# Designing a minibinder against an adenine-specific DNA-methyltransferase

The target is an adenine-specific DNA-methyltransferase from Fibrobacteraceae, or possibly one domain of it.

Target sequence: MKIFISGSKSISKLPELAKIFIDQFIENNDEILIGDCYGVDAVVQKHLESKSFSNITVYCSGVNPRNNFTSSAKIHSCAEAAKGLTGRAFHYVKDVQMAKDCDQALMIWDGKSKGTAENLKRIKEMGKPFVLIRG

Starting binder: DKLEEALIQILKTLERAFLLSGAKSAKEFKKQLQREGFVLEGFPKTEKQKKKIEKEQEKTFKKAEKKLKKLQ

In silico complex, binder last:
Amino acid sequence: MKIFISGSKSISKLPELAKIFIDQFIENNDEILIGDCYGVDAVVQKHLESKSFSNITVYCSGVNPRNNFTSSAKIHSCAEAAKGLTGRAFHYVKDVQMAKDCDQALMIWDGKSKGTAENLKRIKEMGKPFVLIRG
Amino acid sequence: DKLEEALIQILKTLERAFLLSGAKSAKEFKKQLQREGFVLEGFPKTEKQKKKIEKEQEKTFKKAEKKLKKLQ
């Protein structure tokens, strides 16, 4: 399956329950769809790299990802779709694409961040299953 | 279908999480999930489907609880 993992920029350490889910995705060889920001995006990428897991696609709204801590991830650039956009609208392009591409989502949320709240809204509107864990 | 496959995978993962958690019972594990803000959504389209998922979740916790007792 394709798993969209998203979460708050404020989270620098994966909760244990989140690690158990991610390690199950690794065991299943699921494709991980992950953004290019710091916080959860970075921590998840680092965890996947530490396990030598390579079935990863890093999404970015620009031509190149802002951050990539993997040695072998595929890069999915949404730059053409994001052309002419600025601010939040620009950065949301990759999030919309990940939500469209996924079969399931894992959200790791501090309960406050707007980016993760918007991703939850997108997944709910698309009728896709998700797991939410408070970080 | 993909929704059922996702449910099976999530339930398998929850069983593993229970066995690794140090919880001694299903009730204790469910309290840990609540403290971690765990939410599972996007599956039930109807009240009947919601009850089915809750029943499968309870079966999963009871299965893990039984395995834990065998190890003691």

All structures and effects on binding here are computed estimates, presumably reasonable but not measured.

## The binder's strand and flanking loops

The first design carries F43A and is predicted to bind about as tightly as its parent, the starting binder. In the loop after the binder's strand, F43 rests against target P129, whereas alanine meets target G127 and K128. The ring seems dispensable in this setting, but the edit offers no gain and is not kept.

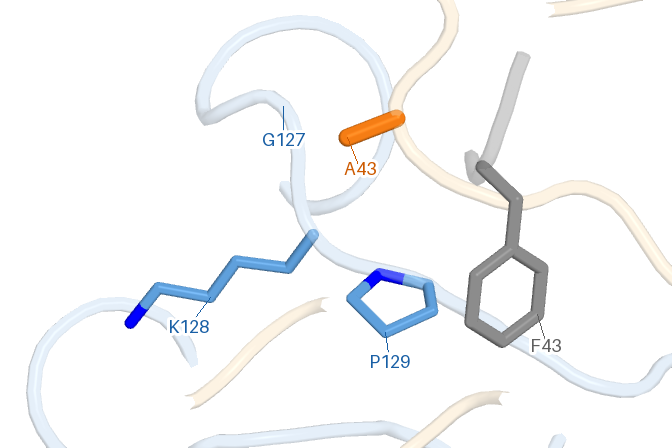
F43A near target G127, K128 and P129, with the old side chain in gray, the new one in orange and target residues in blue. In every panel, a dashed line is a polar contact in that particular model; the discussion ignores those that don't recur across predictions.

A6P/Q9P/V39D is computed to be strongly unfavorable. In the parent, A6 and Q9 of the first helix touch target M1, and V39 pairs its backbone with target L132. The edited binder cannot be placed reliably. Prolines probably disrupt the helix, and aspartate is a poor strand former, but their effects cannot be separated.

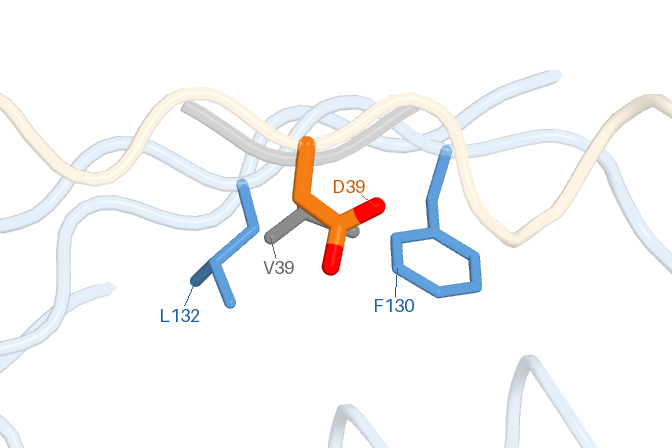
V39D with target F130 and L132.

With F38I alone, the binder is predicted to bind more weakly. F38, just before the strand, lies against a hydrophobic patch of target L17, F21 and V131. Isoleucine keeps L17 and reaches target I133 but loses F21 and V131, suggesting that a shorter, branched side chain cannot span the patch.

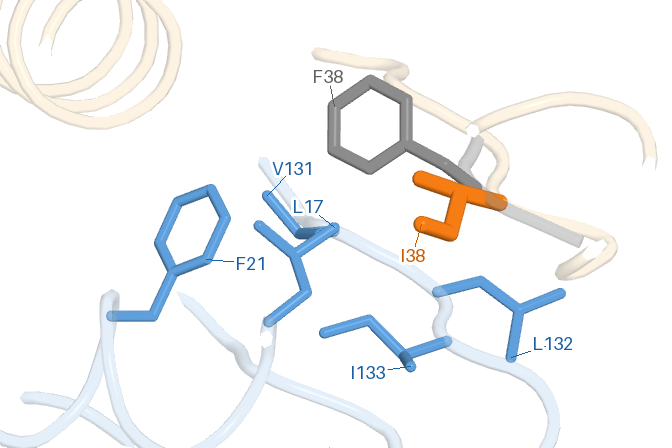
F38I among target L17, F21, V131 and I133.

E36A/V39Q/Q57V comes out far ahead in the prediction and becomes the parent. Binder positions 36 and 39 keep their backbone hydrogen bonds to target R134 and L132, and glutamine lies against L132 as valine did. Position 57, in the third helix, stays out of steady contact. The unchanged contacts do not explain the gain, and no single edit can take the credit.

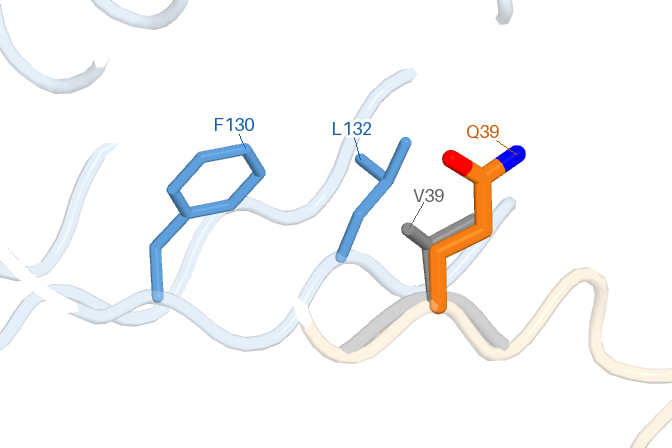
V39Q beside target F130 and L132.

## The helices and the hydrophobic patch

A6L/T13S/L40M is disfavored by the calculation. Leucine at binder position 6 adds contacts with target D103 and Q104, while strand position 40 still only grazes the target. Serine at 13 keeps target F21 but loses I20 and Q24, so the missing methyl group of threonine may cost more than the leucine supplies.

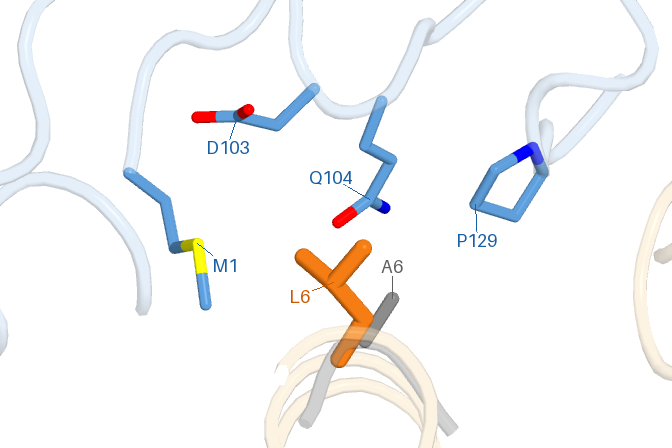
A6L with target M1, D103, Q104 and P129.

The next design, A17Q/A36M/G42P, is predicted to bind much more weakly. Both Q17 in the first helix and M36 in the second reach target L17, while binder L20 loses target I20. A polar amide may be a poor fit on this nonpolar surface, and proline may restrict the loop at position 42.

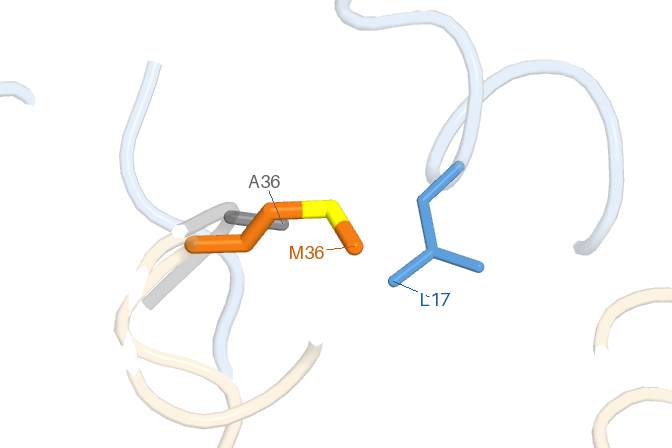
A36M beside target L17.

A6G/L20E/A36L is computed to be unfavorable. Glycine gives up alanine's packing against target M1 and P129 and may loosen the first helix. Binder E20 still meets target I20 but brings a negative charge near target E16. L36 reaches target L17 as binder L33 loses it, so the larger side chain may merely trade one contact for another.

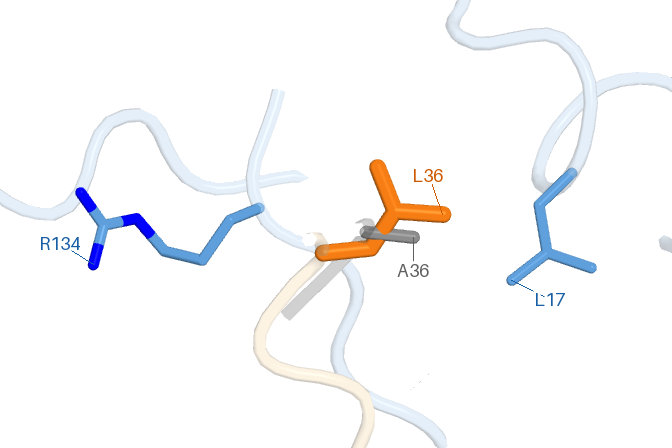
A36L with target L17 and R134.

L3V/A6I/I10F, all in the first helix, comes out behind in the prediction. V3 loses target P129, and I6 gains target Q104. F10 retains target F21 and V131, but neighboring binder L14 loses F21. Extra bulk at 6 and 10 may keep the helix from settling against the target.

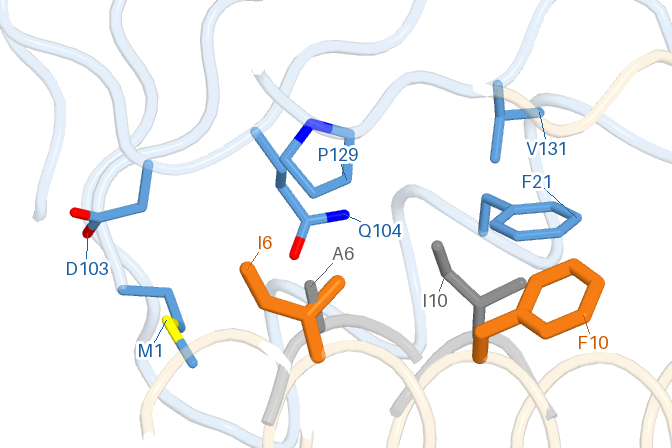
A6I and I10F with target M1, F21, Q104, P129 and V131.

The single edit F38L is predicted to be harmful. Leucine holds target L17 but loses F21 and V131, and a new contact between binder L40 and V131 apparently does not compensate. Isoleucine loses the same partners, which suggests that position 38 needs the reach of an aromatic ring as well as hydrophobicity.

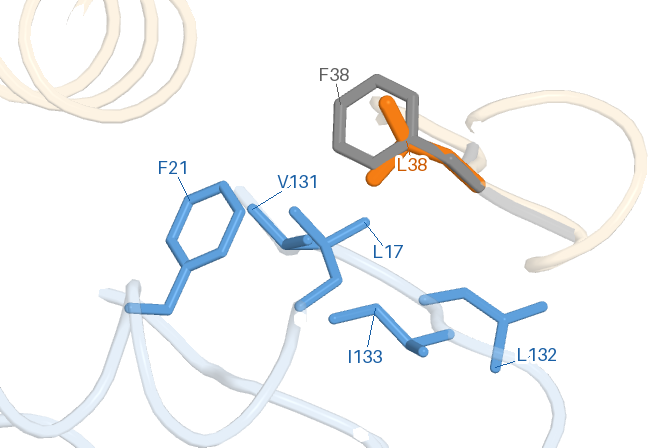
F38L among target L17, F21, V131 and I133.

## The first helix and the loop beyond the strand

Q9S/Q34K/L40M is favored by the calculation, and all three edits pass into the parent. Binder position 9 exchanges a contact with target M1 for a hydrogen bond to target N28. K34, in the second helix, has no lasting target partner, and M40 only brushes target F130 and V131. The hydrogen bond is a plausible contributor, though serine is not tested alone.

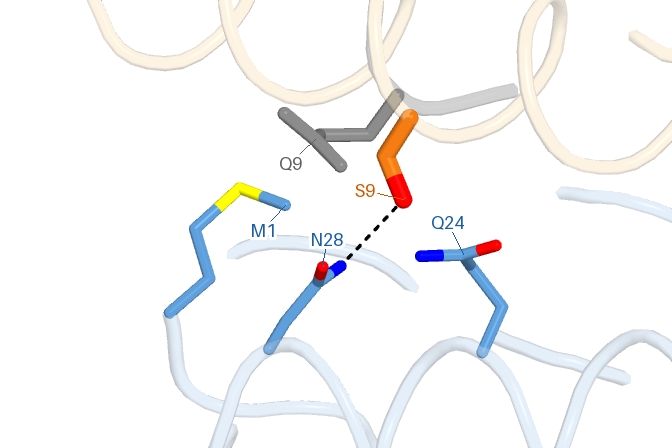
Q9S near target M1, Q24 and N28.

I10V is predicted to be harmless but no improvement, so the parent keeps isoleucine. Valine still touches target F21 but falls short of V131, and binder R16 loses a hydrogen bond to target Q24. This helix position seems to tolerate a slightly smaller aliphatic side chain.

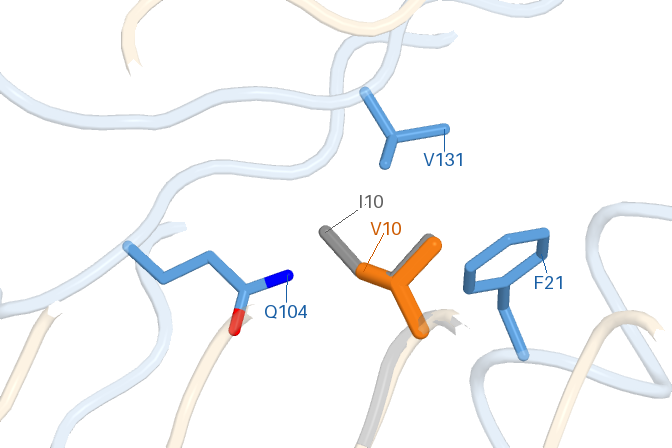
I10V with target F21, Q104 and V131.

With P44G, the binder is predicted to bind more tightly, and this design becomes the parent. Neither residue at this loop position contacts the target steadily, but the adjacent binder F43 gains target F130. Glycine allows backbone angles that proline forbids, so it may help indirectly by letting the ring settle against the target's strand.

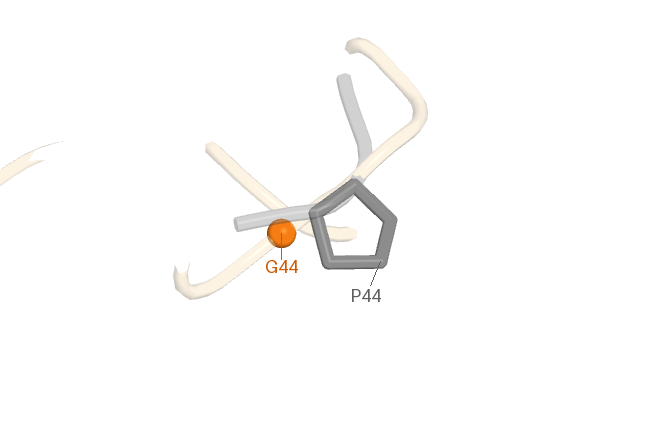
P44G in the binder's loop, with no target residue close enough to be drawn.

The calculation disfavors A6Q/T13P/G42D. Q6 and P13 keep their predecessors' partners, and D42 meets target G127. However, binder L3 loses target P129, and binder S9 switches its hydrogen bond from target N28 to Q104. Proline lacks the backbone NH needed in mid-helix, so it may distort the helix even while its own contacts survive.

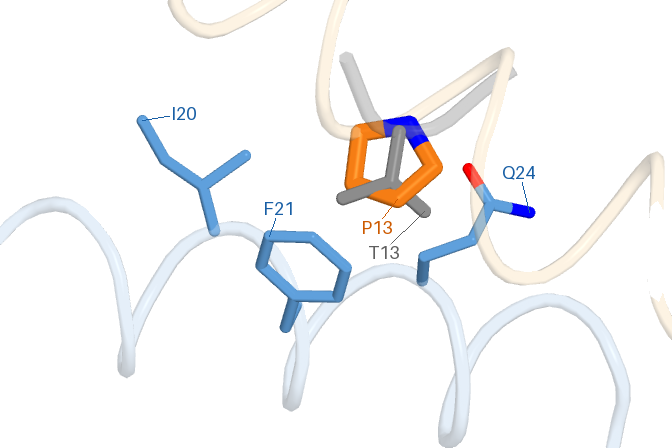
T13P against target I20, F21 and Q24.

## The center and rim of the interface

L33H/F38K/K45M falls far behind in the prediction, and no dependable bound arrangement emerges. In the parent, L33 and F38 both cover target L17, while K45 only skims target G127. Putting lysine's charge into the hydrophobic patch is a likely cause, although the polar histidine could contribute too.

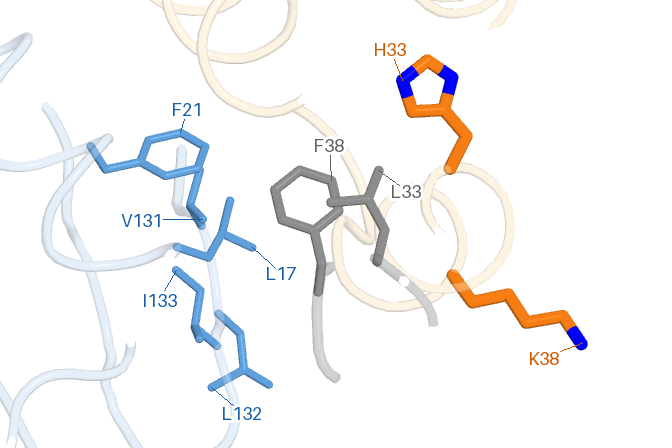
F38K and L33H laid onto the parent's pose, with target L17, F21, V131 and I133.

K2V/L3Q/F43Q is predicted to weaken binding. Valine cannot make the salt bridge that binder K2 forms with target D103, though Q3 still meets target P129. Q43 gives up the ring's packing against target P129, F130 and V131. Either loss could matter, since the neutral F43A result comes from an earlier parent in which the ring touched less of the target.

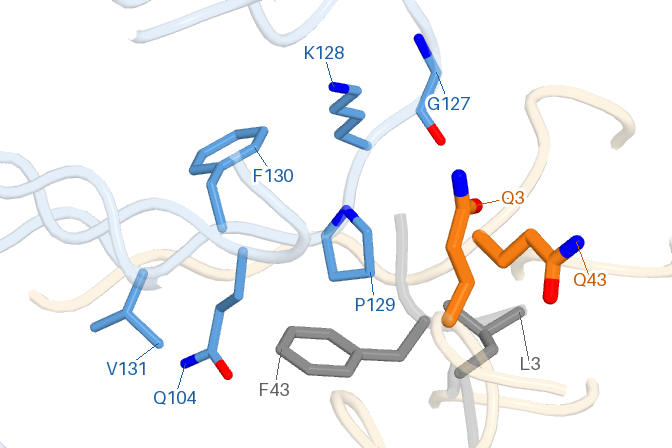
F43Q and L3Q near target G127, P129, F130 and V131.

S9Q/I10V/G44P is computed to be unfavorable. Q9 returns to target M1 at the expense of the hydrogen bond to N28, while V10 holds target F21 and V131. With proline back at 44, binder F43 loses target F130. This mirrors the P44G result and is consistent with a benefit from glycine in the loop.

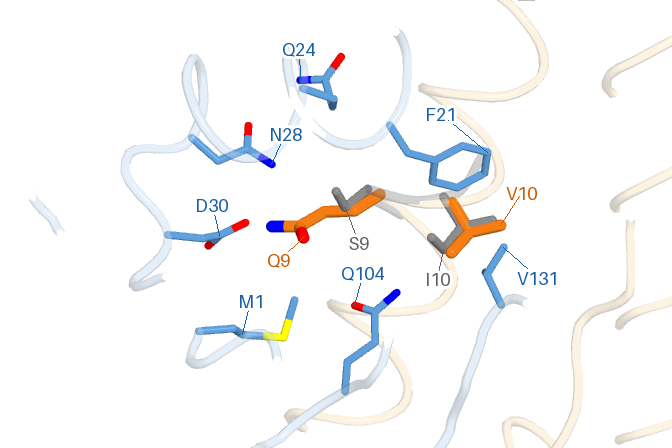
I10V and S9Q with target M1, F21, N28 and V131.

L14I/A17M/L33Q is strongly disfavored by the calculation. Binder M17 spreads over target L17, I20 and F21, but I14 has no stable partner and Q33 nearly leaves target L17. The backbone hydrogen bond between binder A36 and target R134 also disappears. As with glutamine earlier, a long side chain at 17 may wedge the surfaces apart, though neither edit is tested alone.

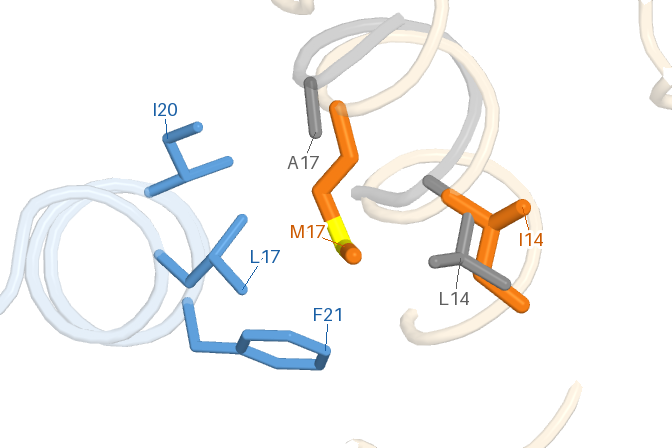
A17M and L14I facing target L17, I20 and F21.

E5H/L14M/A36I comes out behind in the prediction. H5 keeps target M1, and M14 gains a closer contact with target F21. I36 reaches target L17 while binder L33 loses it, the same exchange seen with leucine at 36. Crowding is possible there, but the contacts do not settle the cause.

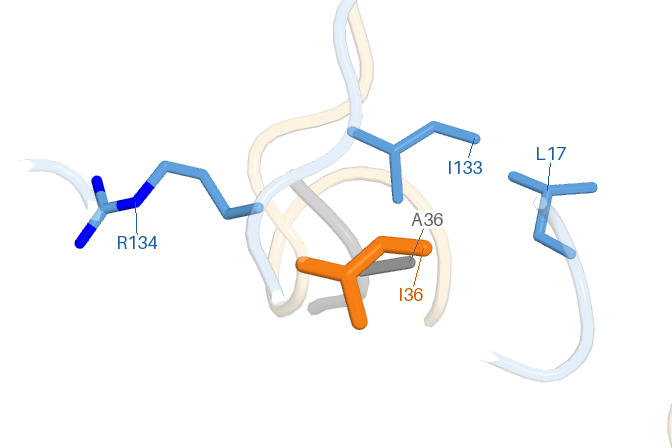
A36I near target L17, I133 and R134.

R16K is computed to be neutral and is not carried forward. On the first helix, lysine preserves the salt bridge to target E27 and adds a hydrogen bond to target Q24, while binder E5 comes near the like charge of target D30. Either positive side chain appears to serve at 16.

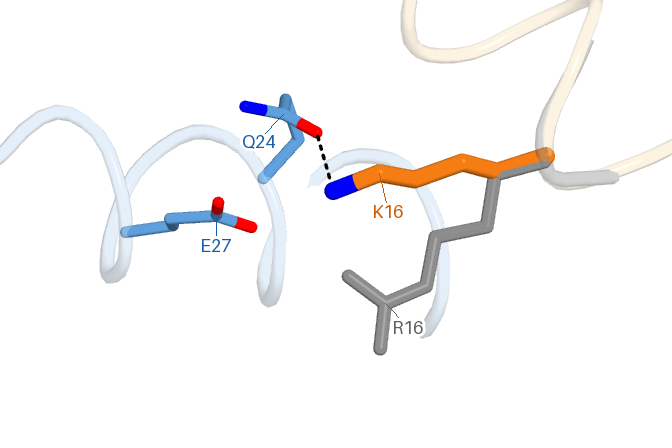
R16K with target Q24 and E27.

## The interface as a whole

The best design overall is the parent established by P44G. It carries Q9S/Q34K/E36A/V39Q/L40M/P44G/Q57V, has a confidently modelled interface, and is predicted to bind much more tightly than the starting binder.

Final binder: DKLEEALISILKTLERAFLLSGAKSAKEFKKQLKRAGFQMEGFGKTEKQKKKIEKEVEKTFKKAEKKLKKLQ

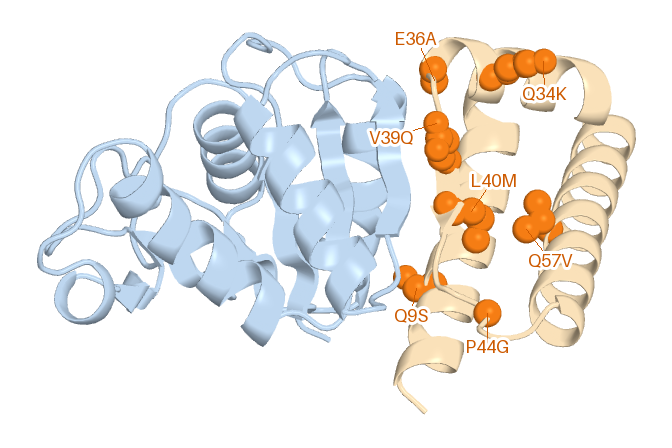
The final complex, with the target in pale blue, the binder in pale orange and side chains that differ from the start as orange spheres.

The predictions favor a binder that covers the target's hydrophobic L17, I20, F21 and V131 with closely fitted side chains. The clearest preference is for phenylalanine at binder position 38, where both isoleucine and leucine fall short. Around it, the favored designs have isoleucine or valine at 10, threonine at 13, leucine at 20 and 33, and alanine at 6, 17 and 36, although most of these preferences rest on combined edits.

Beside this patch, binder positions 36, 39 and 41 make backbone hydrogen bonds to target R134, L132 and F130. The calculation favors glycine over proline at 44, perhaps because it helps binder F43 lie against the same stretch. At the rim, the favored designs place positive charges at 2 and 16, opposite target D103 and E27, and serine at 9 within reach of target N28.

The predictions argue against proline in the first helix, charged or strongly polar replacements over the hydrophobic patch, and extra bulk at the alanine positions, even when that bulk adds contacts.